# Reading a nanobody interface, change by change

The target is a bacterial FAD synthase middle domain-containing protein, possibly just one domain of it: MYIFPGVPEIFRQKFDAIKERFREQPYHLRSVFVRIGEGTLADFLNDLLKNYPLLLLGSYPEFSNPDYKVKVTLESKDGGYLERALTELVARLPRDAVVRIE

The starting binder is a nanobody of 121 residues: QVQLVESGGGLVQAGGSLRLSCTASGYTFNIRVMAWYRQAPGKERELVAAIILGRFTMYADSVKGRFTISRDNTKNTVSLQMDSLKPEDTAVYYCNALVKTSGPTGVAEFWGQGTQVTVSS

Predicted starting complex, target first:
């Protein structure tokens, strides 16, 4: 990996500016708890992001909870965009995969 | 493949109540989400409430605590009880269904014709 002199500082400055803009706007958050593993889930999440490229999507495996295997988080500054992405995701998943939606 | 028919719209004074009903017919076995959307003049269509997998409910913040989505006895009928109505709730309300298709990640979307809700001051 090749790094030009000053790249970390330039990157930090750009990141800080982006961070300040996000601090001024509220985010909407939804969580979907599923009983299927990340490997099975990956295709569904990748397909979702093709339709919702501005969605902030997280995947957090849980090893100590017997009720679910993965927590999926969906975030967006646009609540309507988020809600539509959520309904599309859960409509595509296997019927028995969803444990809880928050 | 799925037909959705809404009923229950009308004119009501602010503070009043209406109950919308949506009946699905056709190939309804694979319906995964049934939802109500609304569209006011000059605005984008927005989600109001959804019932997901016949179990989980979801509401827009603007209607939470005032609107209740539920399934009727047939399970092919979804209702939206709208209480404490405000003039801002004036819109065409559309029933929506997401139906799982034969593709591994495939989903089809169906809309009803819409029913007008008008809330007067």
């Amino acid at each position: 990996m090749y790094i030009f002199p000053g790249v970390p500082e330039i990157f930090r400055q750009k990141f800080d500016a982006i961070k300040e803009r996000f601090r001024e706007q509220p985010y909407h958050l939804r969580s979907v708890f599923v009983r299927i593993g990340e490997g099975t889930l990956a295709d569904f999440l990748n397909d979702l992001l093709k339709n919702y490229p501005l969605l902030l999507l997280g995947s957090y495996p849980e090893f100590s909870n017997p009720d679910y295997k993965v927590k999926v988080t969906l975030e967006s500054k646009d609540g309507g965009y988020l809600e539509r992405a959520l309904t599309e995701l859960v409509a595509r998943l296997p019927r028995d995969a969803v444990v809880r939606i928050e | 493949q799925v037909q959705l028919v809404e009923s229950g719209g009308g004119l009501v004074q602010a503070g009043g109540s209406l109950r919308l009903s949506c009946t699905a017919s056709g190939y309804t076995f694979n319906i995964r989400v049934m939802a109500w959307y609304r569209q006011a003049p000059g605005k984008e269509r927005e989600l109001v409430a959804a019932i997901i997998l016949g179990r989980f409910t979801m509401y827009a913040d603007s209607v939470k605590g005032r609107f209740t989505i539920s399934r009727d006895n047939t399970k092919n009928t979804v209702s939206l009880q709208m209480d404490s109505l405000k003039p801002e709730d004036t819109a065409v309300y559309y029933c929506n269904a997401l139906v799982k298709t034969s593709g591994p990640t495939g989903v089809a979307e169906f809309w009803g014709q819409g029913t007008q809700v008008t809330v007067s001051s």

The target's site includes a helical patch around Asp43, Phe44 and Asp47, a helical stretch from Glu83 to Arg92, and a loop that runs through Arg95 and Val98 into a strand at Val99 to Ile101.

All structures and outcomes here are computed, not measured, with rankings based on the predicted interfaces. Numbering is sequential along each chain, not by an antibody scheme. Changes are always in the binder, and each variant is built on and compared with the running best, initially the starting design.

## 1. Lys100Trp

Lys100 in CDR3 lies against the target's Arg92. What happens with Lys100Trp?

The variant ranks far lower, and no reliable pose is predicted. A rigid indole may not fit where a slender, flexible lysine does.

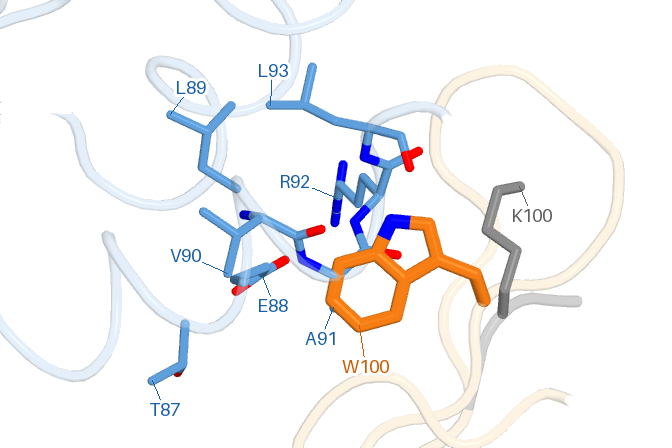
Lys100Trp overlaid on the earlier pose near the target's Ala91 and Arg92, with the old side chain gray, the new one orange and target residues blue. Here and below, any dashes link polar atoms that lie close in one sampled model; the text goes by what most predictions agree on, which may be fewer bonds.

## 2. Leu53Asn+Phe56Tyr+Lys100Arg

In CDR2, Leu53 touches the target's Val98, and Phe56 covers its Val98 to Ile101. Lys100 meets the target's Arg92. How does Leu53Asn+Phe56Tyr+Lys100Arg fare?

It ranks far lower, with no dependable pose. Added polarity beside nonpolar residues could hurt, as could the larger charged group at 100, but their effects cannot be separated.

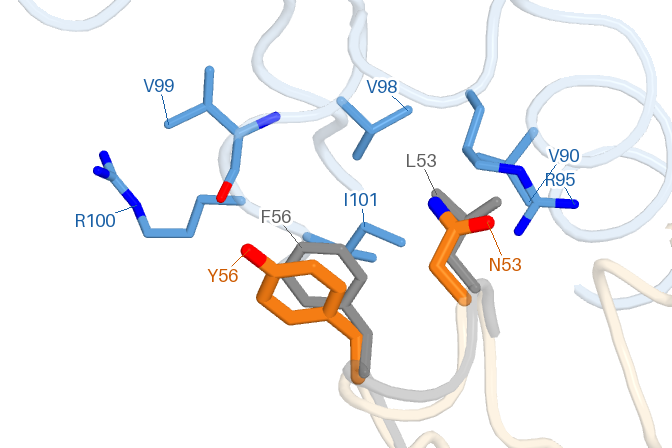
Leu53Asn and Phe56Tyr overlaid on the earlier pose near the target's Arg95 and Val98 to Ile101.

## 3. Leu98Asp

Leu98 in CDR3 rests on the target's Thr87 and Ala91. What does Leu98Asp do?

The ranking falls sharply and the pose becomes uncertain. Aspartate probably gives up nonpolar contact while putting a negative charge near the target's Glu88.

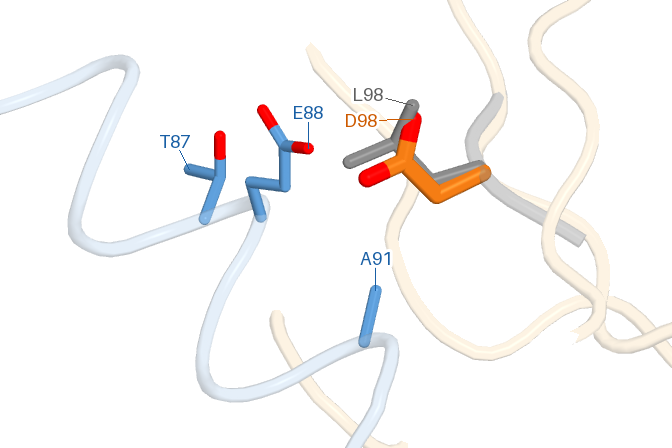
Leu98Asp overlaid on the earlier pose beside the target's Thr87, Glu88 and Ala91.

## 4. Arg32Ser+Leu53Pro+Arg55Asn

Arg32 in CDR1 hydrogen-bonds to the target's backbone at Ala91 and Leu93. Leu53 touches the target's Val98, and Arg55 grazes its Val98 and Val99. What follows from Arg32Ser+Leu53Pro+Arg55Asn?

This variant ranks far lower and cannot be placed reliably. Serine probably cannot reach arginine's backbone partners, and proline may distort CDR2, though neither is tested alone.

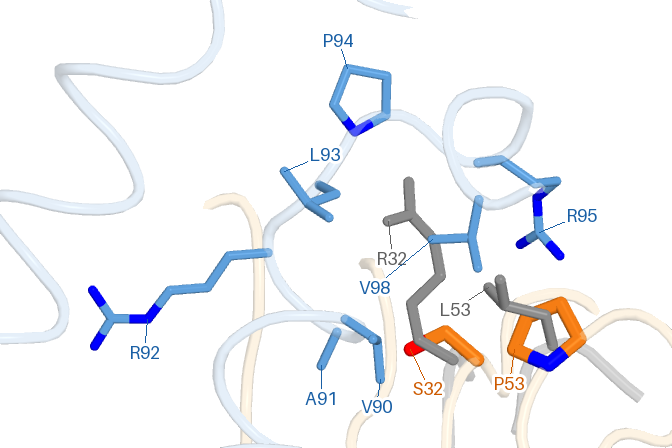
Arg32Ser and Leu53Pro overlaid on the earlier pose near the target's Ala91, Leu93, Arg95 and Val98.

## 5. Leu98Phe

Leu98 sits against the target's Thr87 and Ala91. How does Leu98Phe compare?

It ranks higher and becomes the running best. Phe98 keeps those contacts and adds the target's Glu88, while the binder's Thr105 now meets the target's Asp43. The larger nonpolar side chain likely covers the helix more fully.

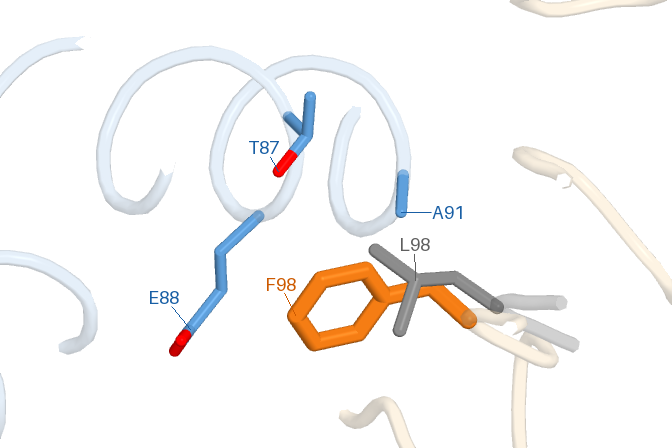
Leu98Phe beside the target's Thr87, Glu88 and Ala91.

## 6. Phe56Trp

Phe56 now contacts the target's Val98, Val99 and Ile101. What is the effect of Phe56Trp?

The ranking is about level, and Phe56 stays. Tryptophan touches the same residues, while the binder's framework Tyr37 loses contact with the target's Arg84. The strand seems to accept a bigger ring without rewarding it.

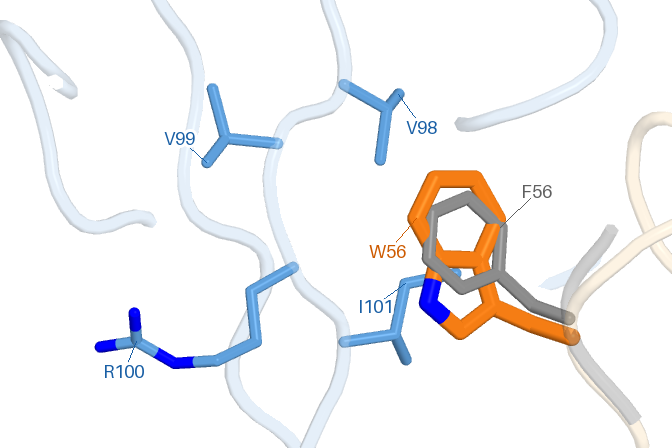
Phe56Trp beside the target's Val98 to Ile101.

## 7. Arg32Tyr

Arg32 bonds to the target's backbone at Ala91 and Leu93, yet lies close to its positively charged Arg95. Where does Arg32Tyr land?

It ranks far lower, without a trustworthy pose. Arginine can donate hydrogen bonds to several backbone carbonyls at once, which tyrosine cannot match. That apparently outweighs any repulsion from the nearby like charge.

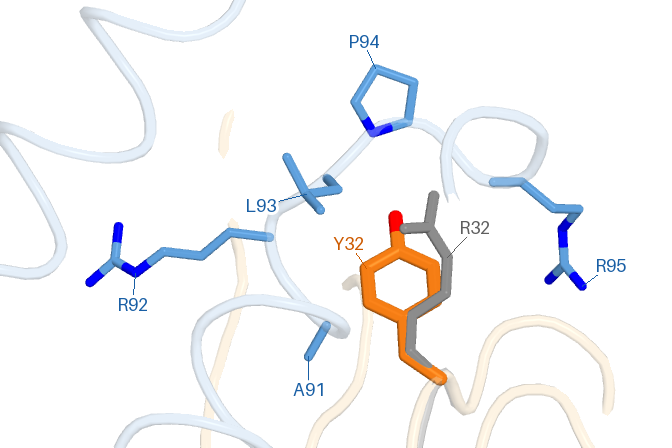
Arg32Tyr overlaid on the earlier pose near the target's Ala91 to Arg95.

## 8. Thr105Gln

Thr105 in CDR3 touches the target's Asp43 and Phe44, hydrogen-bonds to its Asp47, and bonds through backbone to its Arg92. What comes of Thr105Gln?

The variant ranks lower. Glutamine retains the target's Phe44 and Asp47 but loses Asp43 and the Arg92 bond, and the binder's Val33 parts from the target's Ala91. The loop probably sits less snugly.

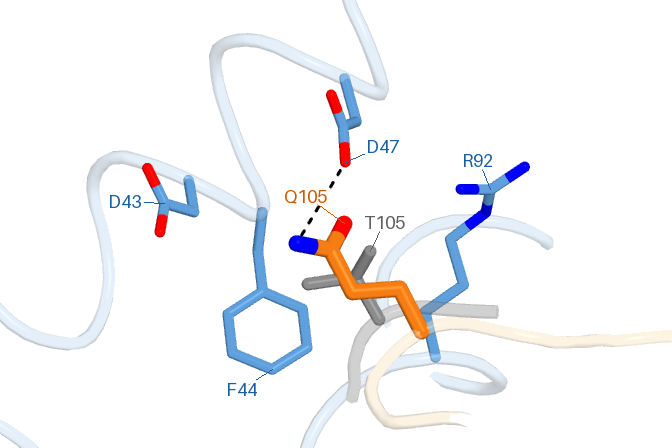
Thr105Gln among the target's Asp43, Phe44, Asp47 and Arg92.

## 9. Phe29Asp+Phe98Lys

Phe29 in CDR1 only brushes the target's Arg95, while Phe98 covers its Thr87, Glu88 and Ala91. How does Phe29Asp+Phe98Lys do?

It ranks lower. Asp29 makes a backbone hydrogen bond to the target's Arg95, and Lys98 keeps the ring's neighbors, but neither forms a salt bridge. The binder's Val33, Tyr37 and Thr105 all lose contacts. Unpaired charges may be the cost, though neither change is isolated.

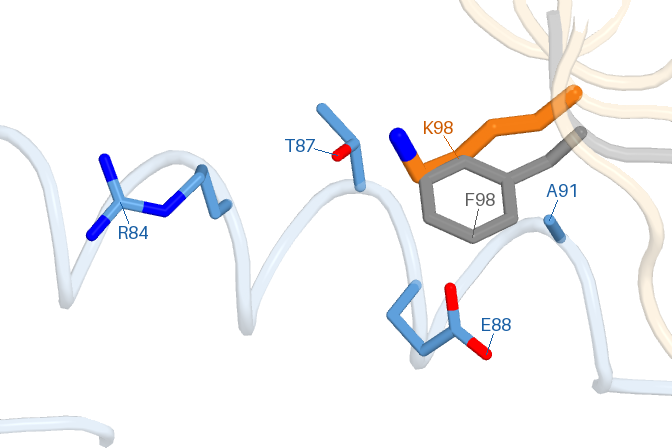
Phe98Lys beside the target's Arg84, Thr87, Glu88 and Ala91.

## 10. Ile52Val+Val107Ile

Ile52 in CDR2 meets the target's Val90 and Ile101, and Val107 in CDR3 meets its Glu88, Ala91 and Arg92. What does Ile52Val+Val107Ile bring?

The pair ranks lower. Both positions keep their partners, so the contacts do not explain the drop.

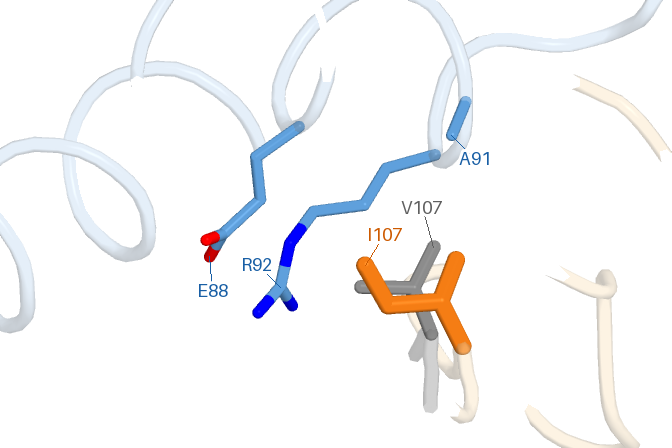
Val107Ile beside the target's Glu88, Ala91 and Arg92.

## 11. Thr105Arg

Thr105 contacts the target's Asp43, Phe44, Asp47 and Arg92. How does Thr105Arg fare?

It ranks about the same, so Thr105 remains. Arginine forms salt bridges with both aspartates and keeps the backbone bond to the target's Arg92, but the binder's Val107 loses the target's Ala91. Better charge pairing may be offset by looser packing.

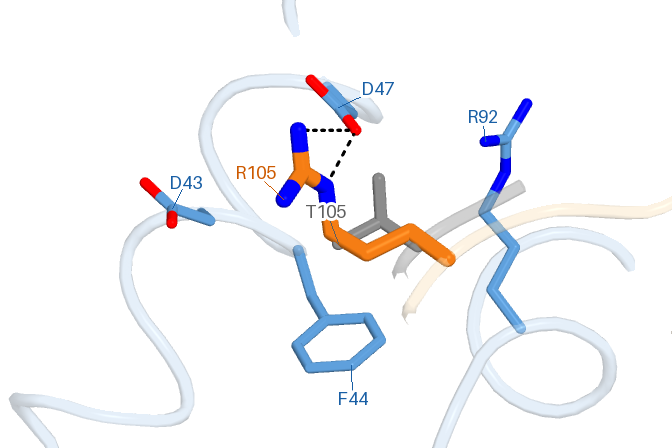
Thr105Arg among the target's Asp43, Phe44, Asp47 and Arg92.

## 12. Gly103Arg+Pro104Arg

In CDR3, Gly103 has no consistent partner, and Pro104 only skims the target's Phe44 and Arg92. What happens with Gly103Arg+Pro104Arg?

The variant ranks higher and becomes the running best. Arg103 forms a salt bridge with the target's Asp47, despite lying near its Arg92, and Arg104 forms one with its Asp43. The pair likely helps by adding charge pairing from little-used positions while leaving the binder's Thr105 in place.

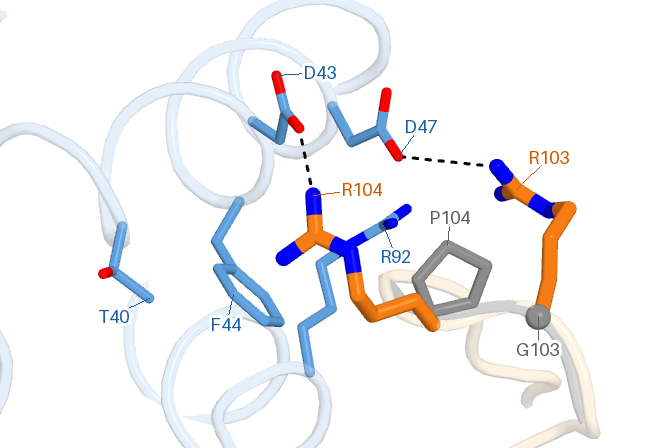
Gly103Arg and Pro104Arg near the target's Asp43, Phe44, Asp47 and Arg92.

## 13. Ile52Val+Phe56Trp

Ile52 touches the target's Val90 and Ile101, and Phe56 spans its Val98 to Ile101. How does Ile52Val+Phe56Trp compare?

The ranking hardly moves, and neither change is kept. Val52 loses the target's Ile101, and Trp56 loses its Arg100. This nonpolar patch seems tolerant of modest differences in size.

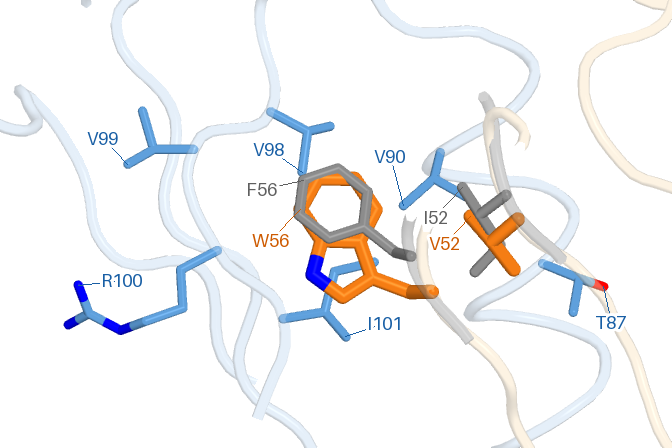
Ile52Val and Phe56Trp near the target's Val90 and Val98 to Ile101.

## 14. Lys100Tyr+Arg103Leu

Lys100 lies along the target's Arg92, and Arg103 pairs with its Asp47. What does Lys100Tyr+Arg103Leu do?

It ranks far lower, and no convincing pose emerges. Leucine cannot form the salt bridge, but the earlier glycine managed without one. Given variant 1, the ring at 100 is the likelier cause.

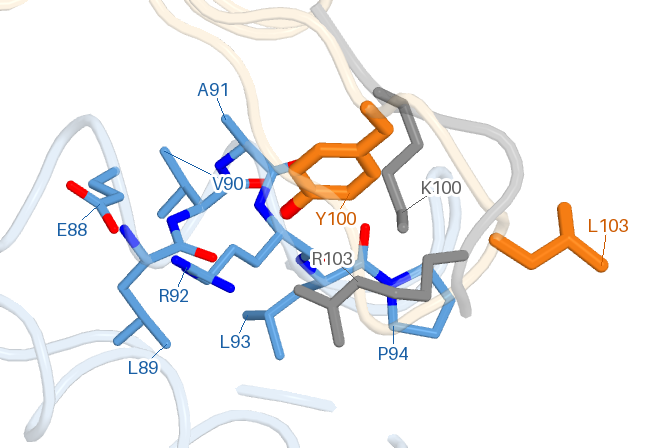
Lys100Tyr and Arg103Leu overlaid on the earlier pose near the target's Glu88 to Pro94.

## 15. Arg32Ile+Phe56Tyr+Arg104Gly

Arg32 bonds to the target's backbone at Ala91 and Leu93, Phe56 covers its Val98 to Ile101, and Arg104 pairs with its Asp43. Where does Arg32Ile+Phe56Tyr+Arg104Gly land?

It ranks far lower, with an uncertain pose. Isoleucine's side chain cannot hydrogen-bond, and glycine cannot form a salt bridge. Variant 7 suggests that losing Arg32 could be enough, although the other changes may contribute.

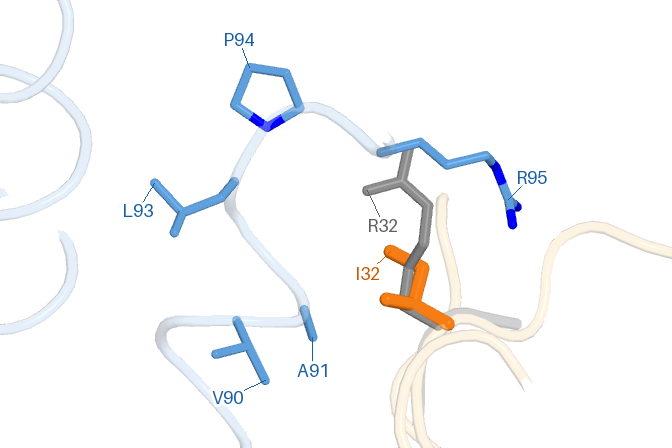
Arg32Ile overlaid on the earlier pose near the target's Ala91, Leu93 and Arg95.

## 16. Phe29Ser+Ile52Val

Phe29 now has a backbone hydrogen bond to the target's Arg95, and Ile52 meets its Val90 and Ile101. What follows from Phe29Ser+Ile52Val?

The variant ranks about level, and the running best is unchanged. Ser29 has no steady partner and Val52 keeps only the target's Val90, so the lost contacts appear minor. Valine's tolerance here and in variant 13 points tentatively to Val107Ile as the cost in variant 10.

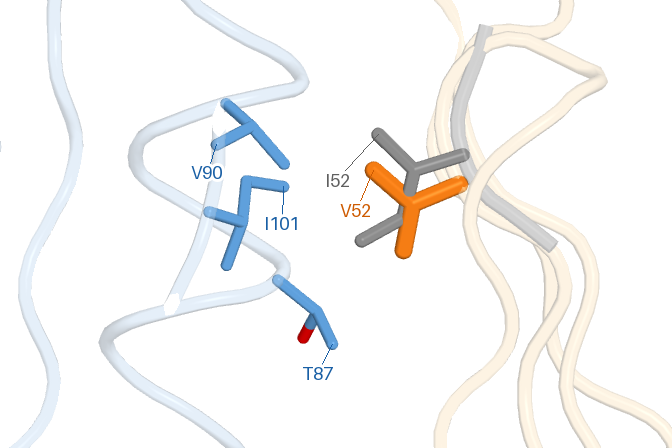
Ile52Val beside the target's Thr87, Val90 and Ile101.

## 17. Arg32Val+Phe98Trp

Arg32 engages the target's Ala91, Leu93 and Arg95, and Phe98 rests on its Thr87, Glu88 and Ala91. How does Arg32Val+Phe98Trp fare?

The ranking drops steeply, and the pose is unreliable. Every replacement of Arg32 has come with this result, so the variant says little about tryptophan at 98.

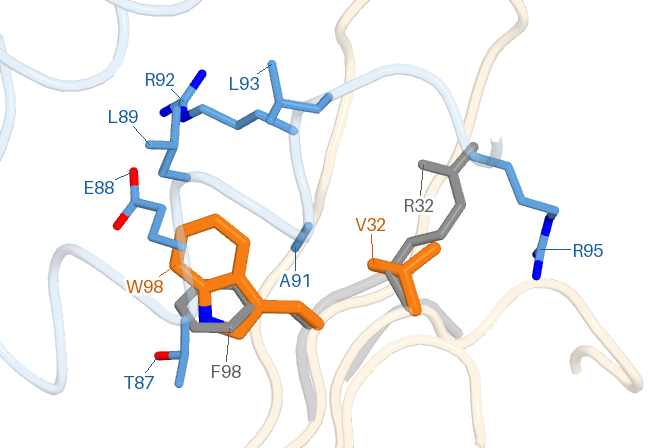
Arg32Val and Phe98Trp overlaid on the earlier pose near the target's Thr87, Glu88, Ala91 and Arg95.

## 18. Val33Ser+Leu53Asp+Phe98Leu

Val33 in CDR1 touches the target's Thr87 and Ala91, Leu53 its Arg95 and Val98, and Phe98 its Thr87, Glu88 and Ala91. What comes of Val33Ser+Leu53Asp+Phe98Leu?

It ranks higher and becomes the running best. Asp53 forms a salt bridge with the target's Arg95, Leu98 keeps the ring's partners, and Ser33 makes only faint contact. Elsewhere, the binder's Arg32 gains a hydrogen bond to the target's Val90 backbone, Leu47 reaches the target's Arg84, and Ile52 trades the target's Ile101 for Thr87. The salt bridge and a closer fit of Arg32 are plausible reasons, but no single change can be credited.

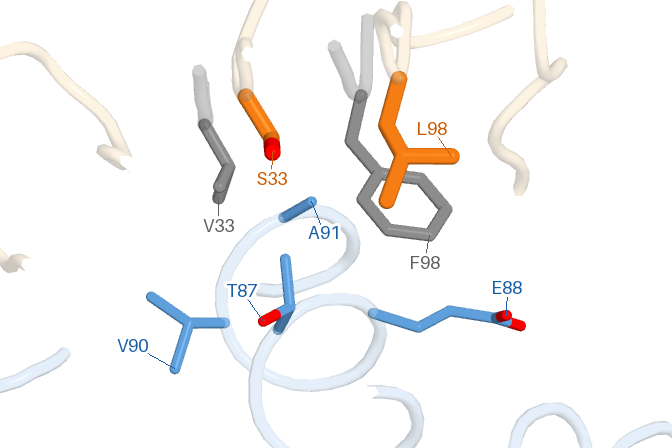
Val33Ser and Phe98Leu beside the target's Thr87, Glu88, Val90 and Ala91.

## The best design

Variant 18 is the overall best, ranking far higher than the start, with a confidently predicted interface. It carries Val33Ser+Leu53Asp+Gly103Arg+Pro104Arg, and position 98 is back to leucine.

Its sequence is: QVQLVESGGGLVQAGGSLRLSCTASGYTFNIRSMAWYRQAPGKERELVAAIIDGRFTMYADSVKGRFTISRDNTKNTVSLQMDSLKPEDTAVYYCNALVKTSRRTGVAEFWGQGTQVTVSS

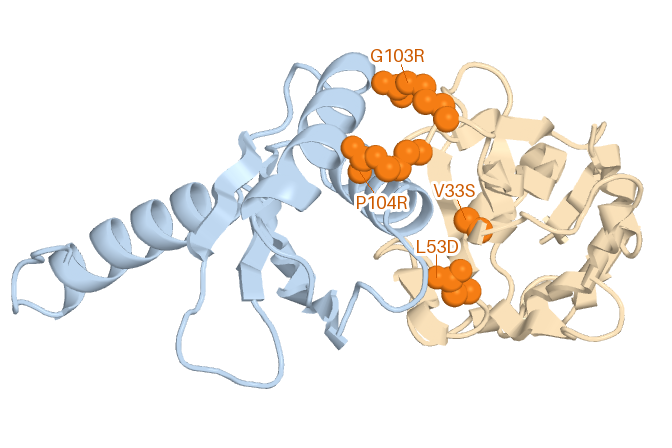
The final complex, with the target pale blue, the binder pale orange and side chains that differ from the start as orange spheres.

## What this target wants

The predictions favor keeping the binder's Arg32, which bonds to the target's backbone at Val90, Ala91 and Leu93, and Lys100, which lies along the target's Arg92. Every variant replacing either ranks far lower, though only Arg32Tyr and Lys100Trp are tested alone.

On the target's helix at Thr87 to Ala91, they favor leucine or phenylalanine at binder position 98, with Val107 nearby. Over the target's Val90, Val98 and Ile101, they favor a branched nonpolar residue at 52 and phenylalanine or tryptophan at 56.

Around these contacts, the higher-ranking combinations supply opposite charges: Arg103 and Arg104 for the target's Asp47 and Asp43, and Asp53 for its Arg95. Threonine suffices at 105, where arginine brings no gain.

The predictions argue against losing Arg32, placing a bulky ring at 100, putting glutamine at 105, or introducing aspartate, and possibly any charge, at 98.